# Designing a minibinder against a bacterial Knr4/Smi1-like protein

A tryptophan in an aspartate-rich loop is the landmark of this site on the target, a bacterial Knr4/Smi1-like domain-containing protein. Nearby strands offer a second tryptophan, aliphatic side chains and several arginines. All structures and effects here come from a prediction model, and real binding may differ.

Target sequence: MNYQQMFQSVKRQLSSAGARIVWEDCDAPLAERERRRFMENEALRLPDAWLEFFNELSGLAFIWRLIDPAGQSQLNGFFTFQDFRRFMENDTTDLLWCDWYEEDDIAEMKTHHILERFEGHDAYVTVKFKEDGSYDLFFVDGDLINHGGSKKLPRIPLTLRQYVEVVTGYWGVYSVRYHLHKQDFYVNPEKYIPELGELKALFPGFEPPTFNPFETQNPGT

Starting binder, 85 residues: MKMEEVLNEVASLMDEGKDPREVTRRIAKKFDLTQRQAYYAYRVEKFKFRFKDKAKVNEDIAEFSQDIVDKLTEEFKKELKKKKR

Structure prediction before any mutation:
């Protein structure tokens, strides 16, 4: 299943469940020639997995809401992946809001690229590319930088593909991203996701993902 | 009471093109707030700014954005009640 098919599957499930799609937008991918030009201009060569992602998606805003018939609860989810242009141009201004950030933290955060932005939470998932062609994903907000510094940001122990599979499996519910660094989350997600009990009650067909990166033997691959 | 005044000044600084660090610093100084309190005000107005044009022409976005503005404003109100550090 490609990335477009994953998001269309989530959209169908949400529509069948009665959720309202508040905003949906997806840009056409840039031609490979244009993507190569950006990579040369920004002096950044993306790993193949990221080229595949941007060849299939280049900007996705997909936001949904559900209010139960009794009006007693409201669920939201979003996928707000940056398009390739914005990803490569890498405006980190919003990550650096505090005037007492150390110079090392400022420099570090400028090496992060924003993969996803979370509306209403002022939080992000970012990627840092390494010289050996590997990469790490992080969950970021200003409080984490302010209190723990850029070197203590939660690392998400997932590949890009695995990240997308997990968050689509939770239909884009925000609180999932905040806990993806925690080993216990993958065993006991109900402990961390207040929305999960409500999701199961409102959507009897909802089945949370069972993927566990700490049990799948992921050393070096 | 002073919440509306703070938010109006944040919006003004954003309209001038000031970056988040400069907005936060100036707001904290002008209104005698912590950096965190000023940042929470910035979050409200940043979100309004992000959606202002789309909300004018799309009622679903307008409703969604208003719900988020209300949530962020309530968080700012709560943060304002905390003691300075």
């Amino acid at each position: 299943m490609n990335y477009q098919q994953m998001f269309q599957s989530v959209k169908r499930q949400l529509s069948s469940a009665g959720a309202r799609i508040v905003w949906e937008d997806c840009d056409a991918p840039l031609a490979e020639r244009e993507r190569r030009r950006f990579m040369e201009n920004e002096a950044l060569r993306l790993p193949d997995a990221w080229l595949e992602f941007f060849n299939e998606l280049s900007g996705l805003a997909f936001i949904w809401r559900l209010i139960d018939p009794a009006g007693q609860s409201q669920l939201n989810g979003f996928f707000t992946f940056q398009d390739f242009r914005r990803f490569m141009e890498n405006d980190t201004t919003d990550l650096l809001w505090c005037d007492w950030y150390e110079e090392d933290d400022i420099a570090e955060m400028k090496t992060h690229h924003i993969l996803e932005r979370f509306e209403g939470h002022d939080a992000y998932v970012t990627v840092k590319f390494k010289e050996d062609g590997s990469y790490d994903l992080f969950f970021v907000d200003g409080d984490l930088i302010n209190h723990g510094g850029s070197k203590k940001l939660p690392r998400i122990p997932l590949t890009l593909r695995q990240y997308v599979e997990v968050v689509t499996g939770y239909w884009g519910v925000y609180s999932v991203r905040y806990h993806l660094h925690k080993q216990d989350f993958y065993v006991n997600p109900e402990k961390y996701i207040p929305e999960l009990g409500e999701l199961k009650a409102l959507f009897p067909g909802f089945e949370p993902p069972t993927f566990n990166p700490f049990e799948t033997q992921n050393p070096g691959t | 009471m002073k919440m509306e005044e703070v938010l109006n000044e944040v919006a003004s600084l954003m309209d001038e093109g000031k970056d988040p660090r400069e907005v936060t610093r100036r707001i904290a100084k002008k209104f005698d707030l912590t950096q965190r309190q000023a940042y929470y005000a910035y979050r409200v107005e940043k979100f309004k700014f992000r959606f202002k044009d789309k909300a004018k022409v799309n009622e679903d976005i307008a409703e969604f954005s208003q719900d988020i503005v209300d949530k962020l404003t309530e968080e700012f109100k709560k943060e304002l009640k905390k003691k300075k550090r």

Mutations are always in the binder. Each variant is compared with the parent sequence, meaning the best design up to that point.

## 1. P20A, I61F and L72I

Predicted binding is improved. In helix 2, P20 rests against target T93 and W97, whereas alanine only grazes that area. In helix 4, F61 keeps isoleucine's contact with target W23, and position 72 stays marginal. Binder R43 and K46 also gain polar contacts with target G120 and E119, respectively. No mutation can be credited alone, and all three are carried forward.

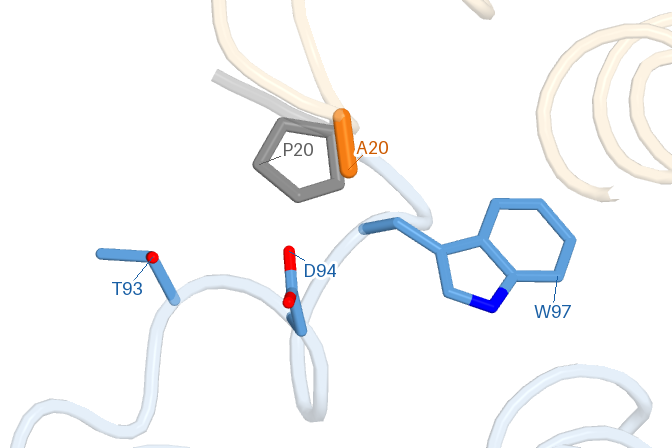
P20A beside target T93, D94 and W97, with the old side chain gray, the new one orange and the target's residues blue. The close-ups each come from a single predicted structure, whose polar contacts are dashed; only those that persist from model to model count as bonds in the text.

## 2. R21E, N58V and K71R

The predicted effect is strongly negative, and the model cannot place the binder reliably. R21 normally lies against target L96 and W97, where glutamate may be repelled by the acidic loop. Valine cannot reproduce the hydrogen bond from loop residue N58 to the backbone of target V22. K71R is conservative, though not cleared of blame.

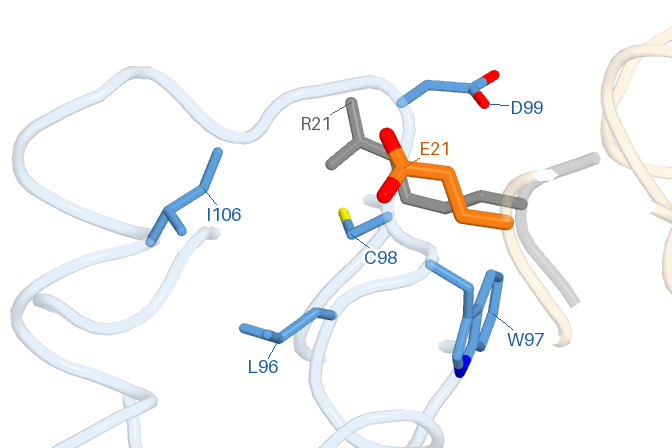
R21E with target L96, W97, C98, D99 and I106.

## 3. K54L, I68Q and R85Y

This variant scores below the parent sequence. The binder docks differently, with position 54 in helix 3 leaving target W23 for Y192. Neither Q68 nor Y85 holds a consistent contact. Lysine's long chain may suit the tryptophan better than branched leucine, but the cause is unresolved.

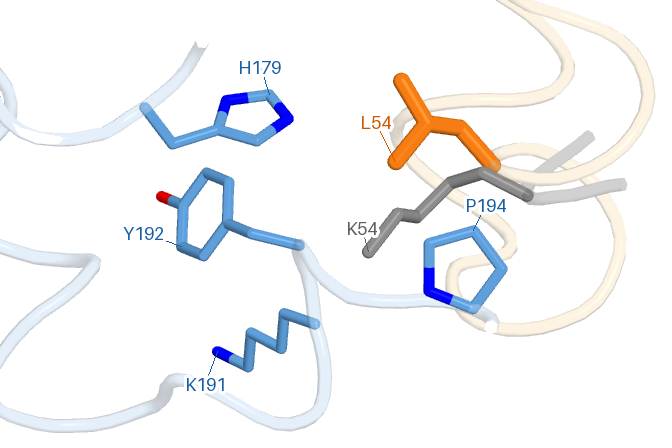
K54L near target H179, K191, Y192 and P194, with the old binder superimposed on the new pose.

## 4. F51Y, F61I and E63D

Together these are predicted to weaken binding. F51 in helix 3 touches target W23 and E119, while tyrosine only brushes E119. Restoring I61 preserves contact with target W23. At position 63, the salt bridge to target R20 disappears, plausibly because aspartate has less reach than glutamate.

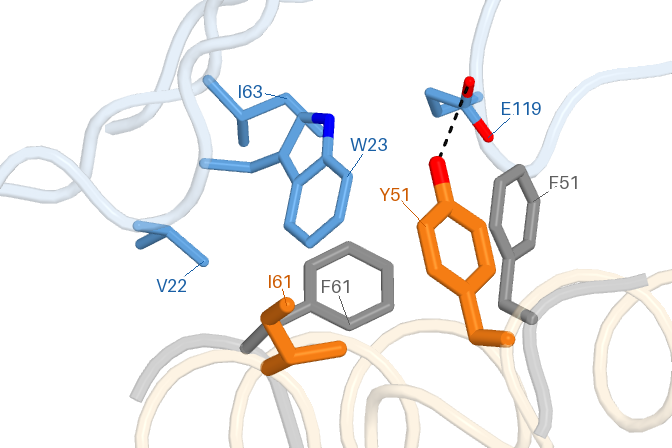
F61I and F51Y with target V22, W23, I63 and E119.

## 5. Y40F, F51L and D60Y

Predicted binding is sharply reduced, and no dependable docking emerges. Y40F removes the hydroxyl that bonds to target D143, and F51L removes a ring beside target W23. D60Y puts a bulky neutral group where helix 4 forms a salt bridge with target R20. Any of these could contribute.

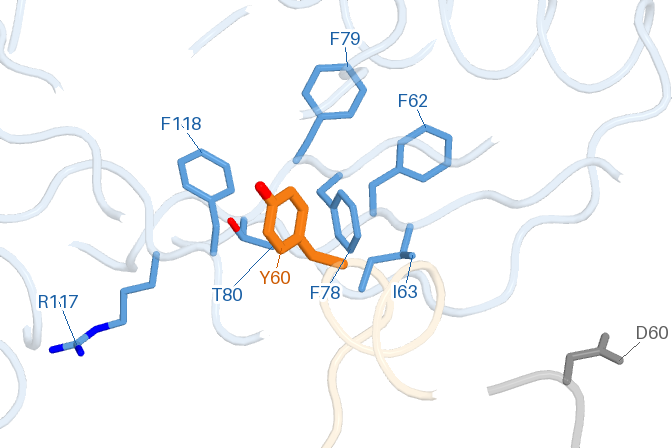
D60Y superimposed on the parent's pose, with target F62, I63, F78, F79, T80, R117 and F118.

## 6. Y40F

Predicted binding is essentially unchanged, so the parent sequence stays. This helix 3 position loses its hydrogen bond to target D143, while binder R21 gains bonds to the backbone of target D99 and Y101. The hydroxyl appears dispensable, which points suspicion in variant 5 toward F51L, D60Y or the combination.

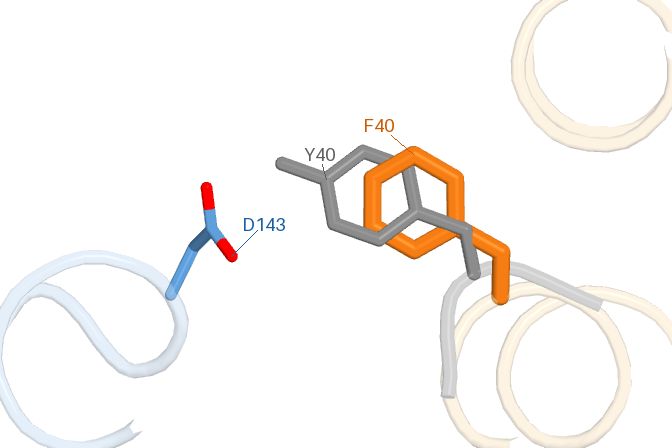
Y40F beside target D143.

## 7. F61L, F64L and K71T

This combination scores far below the parent sequence, without a trustworthy pose. F61 normally meets target W23, and F64 covers target V22, I63, R65 and F78. Leucines may fill this largely hydrophobic surface poorly. K71T also shortens a side chain at the edge of target G120 and H121.

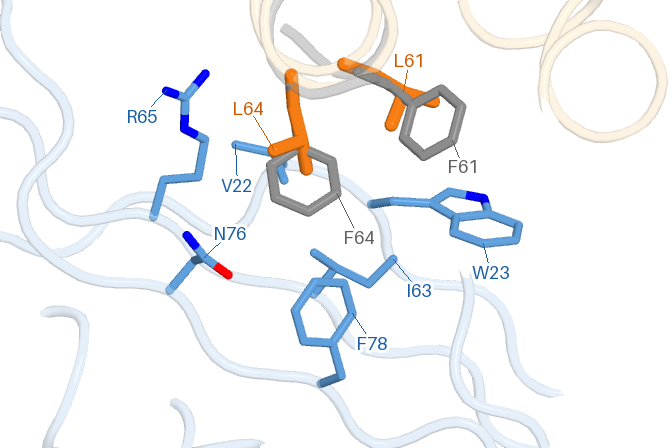
F64L and F61L with target V22, W23, I63, R65, N76 and F78.

## 8. K54M, F64I and D67E

A large loss of binding is predicted, and the binder's placement is uncertain. Position 64 again loses its ring. K54M removes a charge beside target W23, and D67E lengthens the acid paired with target R65. The shared change at 64 is suggestive, but neither variant isolates it.

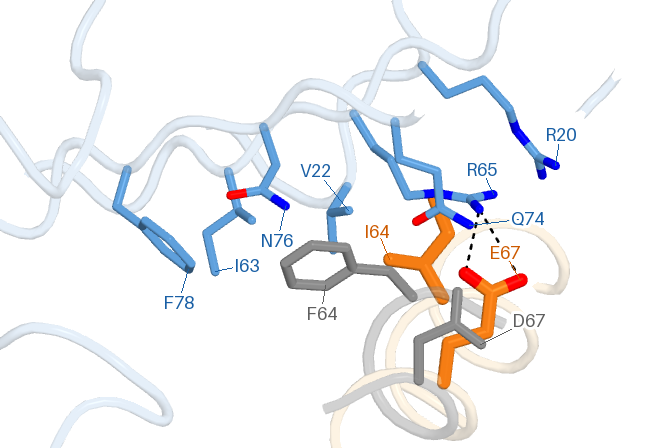
F64I and D67E with target R20, V22, I63, R65, Q74, N76 and F78.

## 9. Y40H, N58I and D60M

The predicted effect is very negative, with no convincing complex. Histidine alters the contact with target D143, while the other mutations replace polar partners of target V22 and R20 with hydrophobic side chains. Since position 40 tolerates phenylalanine, I suspect 58 and 60, although histidine is never tested alone.

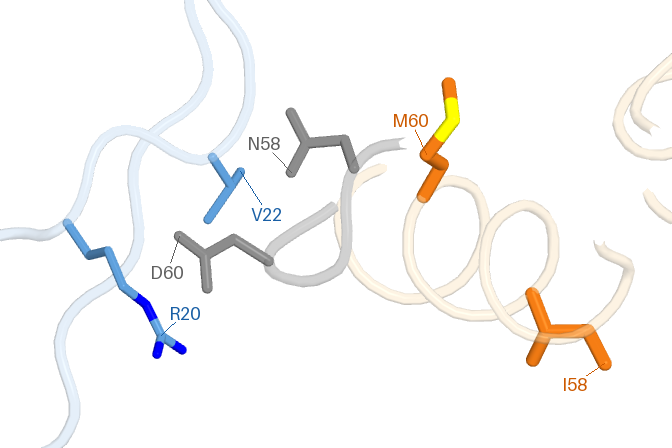
D60M and N58I superimposed on the parent's pose, beside target R20 and V22.

## 10. F64Y

This mutation is predicted to strengthen binding and joins the parent sequence. Tyrosine keeps the ring against target V22, I63 and R65, though contact with F78 lapses. Binder N58 now touches target W23, while binder K46 loses its salt bridge to target E119. The hydroxyl may suit the patch's polar rim, but these contacts do not clearly explain the gain.

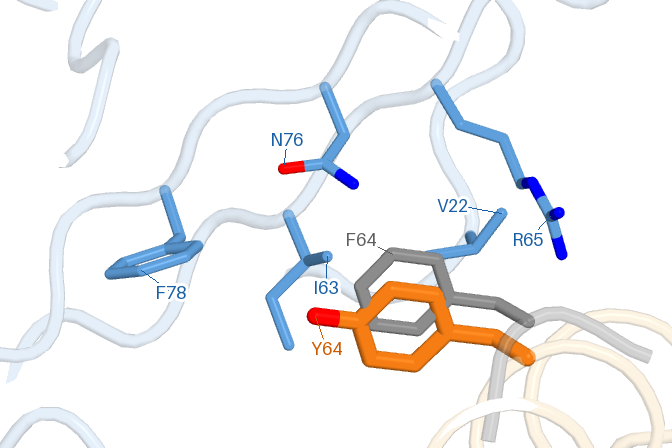
F64Y among target V22, I63, R65, N76 and F78.

## 11. R21N, Y39Q and K54I

Predicted binding is greatly reduced. N21 still touches target W97 but loses arginine's contacts with C98 and D99. In helix 3, Q39 gives up tyrosine's hydrogen bond to target D122 for one to N146. I54 remains against target W23. A weaker hold on the acidic region is a plausible explanation.

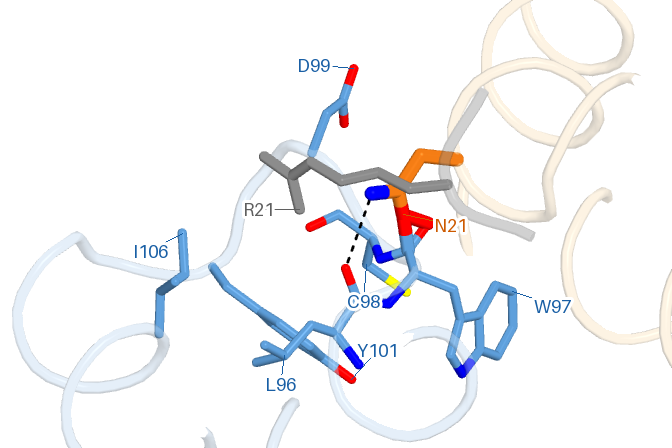
R21N with target L96, W97, C98, D99, Y101 and I106.

## 12. Y39E, Y40F and K71T

These score well below the parent sequence, by a wide margin. E39 stays against target W97, but loses the bond to D122 and brings negative charge near D99. T71 drops the hydrogen bond that K71 now makes to the backbone of target G120. Y40F has little effect alone in an earlier parent, so repulsion at 39 and the loss at 71 are likelier causes.

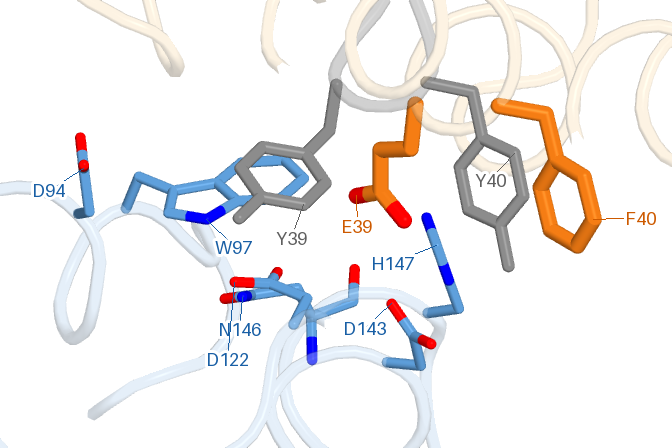
Y39E and Y40F with target D94, W97, D122, D143, N146 and H147.

## 13. Y39K

The predicted effect is strongly positive, and K39 is carried forward. Lysine retains contact with target W97, replaces the hydrogen bond to D122 with a salt bridge, and bonds to the backbone of G142. Its carbon chain apparently serves the tryptophan while its charged tip satisfies the acid. That fits the glutamine and glutamate variants too, since neither supplies positive charge.

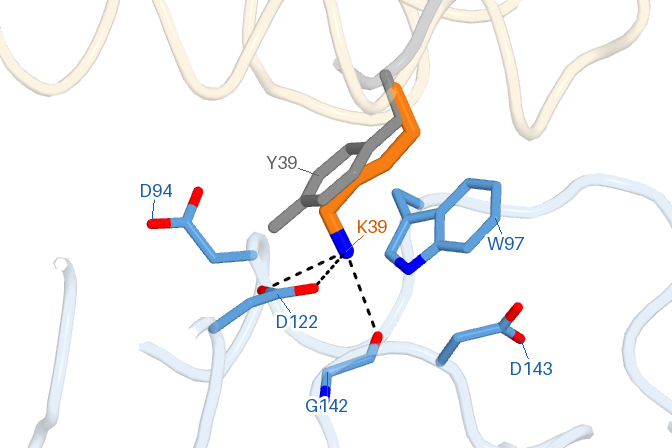
Y39K with target D94, W97, D122, G142 and D143.

## 14. Q35F

Here predicted binding is reduced. Q35 in helix 3 hydrogen-bonds to both the side chain and backbone of target D99. Phenylalanine lies against target C98, D99 and W100 but cannot make those bonds, and the added packing apparently fails to compensate.

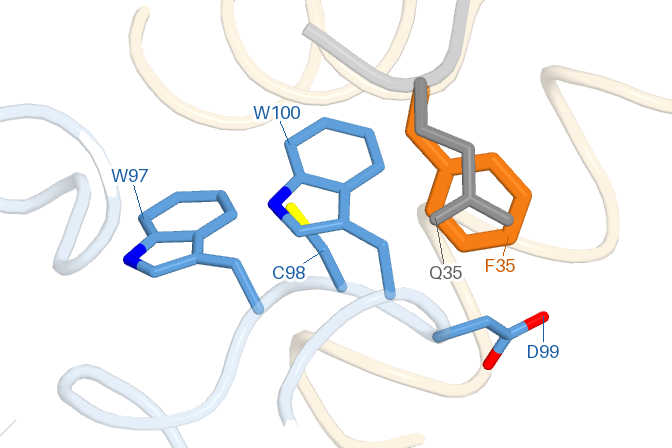
Q35F beside target W97, C98, D99 and W100.

## 15. I72M

This variant scores below the parent sequence. Both side chains only skim target E119, and methionine loses a faint contact with G120. Elsewhere, binder R43 loses its bond to target G120, and binder F61 leaves target I63. The effect may therefore be indirect, through a shift in helix packing.

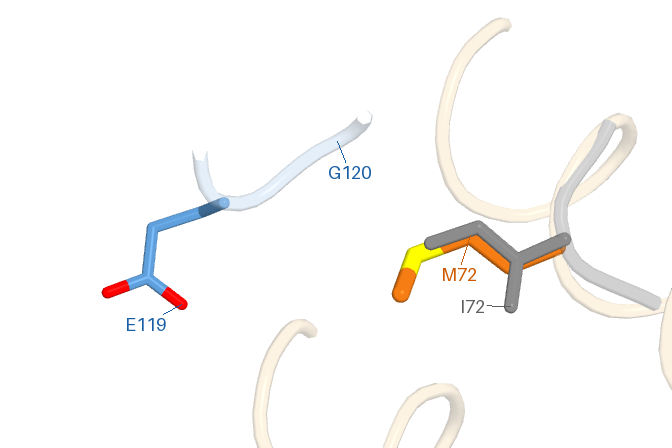
I72M near target E119 and G120.

## What this target wants from a binder

The best design is variant 13, carrying P20A, Y39K, I61F, F64Y and L72I. It scores far above the start, with a confidently predicted interface.

Final sequence: MKMEEVLNEVASLMDEGKDAREVTRRIAKKFDLTQRQAKYAYRVEKFKFRFKDKAKVNEDFAEYSQDIVDKITEEFKKELKKKKR

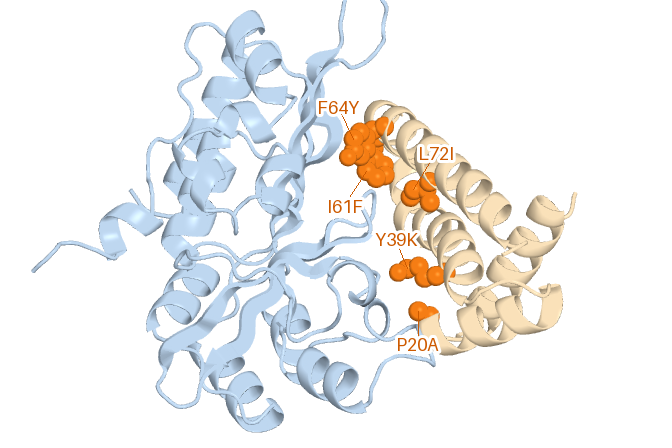
The final complex, with the target pale blue, the binder pale orange and side chains that differ from the start as orange spheres.

Around target W97, the predictions favor long, positive side chains and hydrogen-bonding groups. The clearest case is binder K39 reaching target D122. Binder R21, R25 and Q35 engage target D99, while binder R36 and K46 pair with target D143 and D94. Binder R43 and K71 hold the backbone of target G120.

On the strands, the predictions favor rings bordered by acids. Binder F61 meets target W23 and I63, and binder Y64 covers target V22 and I63, bonding to N76 in the final model. Binder K54 and N58 flank target W23, while binder D60, E63 and D67 pair with target R20 and R65.

The changes to avoid are Q35F and I72M, each unfavorable alone. Acids at 21 or 39, aliphatic residues at 64, and hydrophobic residues at 58 or 60 also look risky, although that evidence comes only from combined mutations.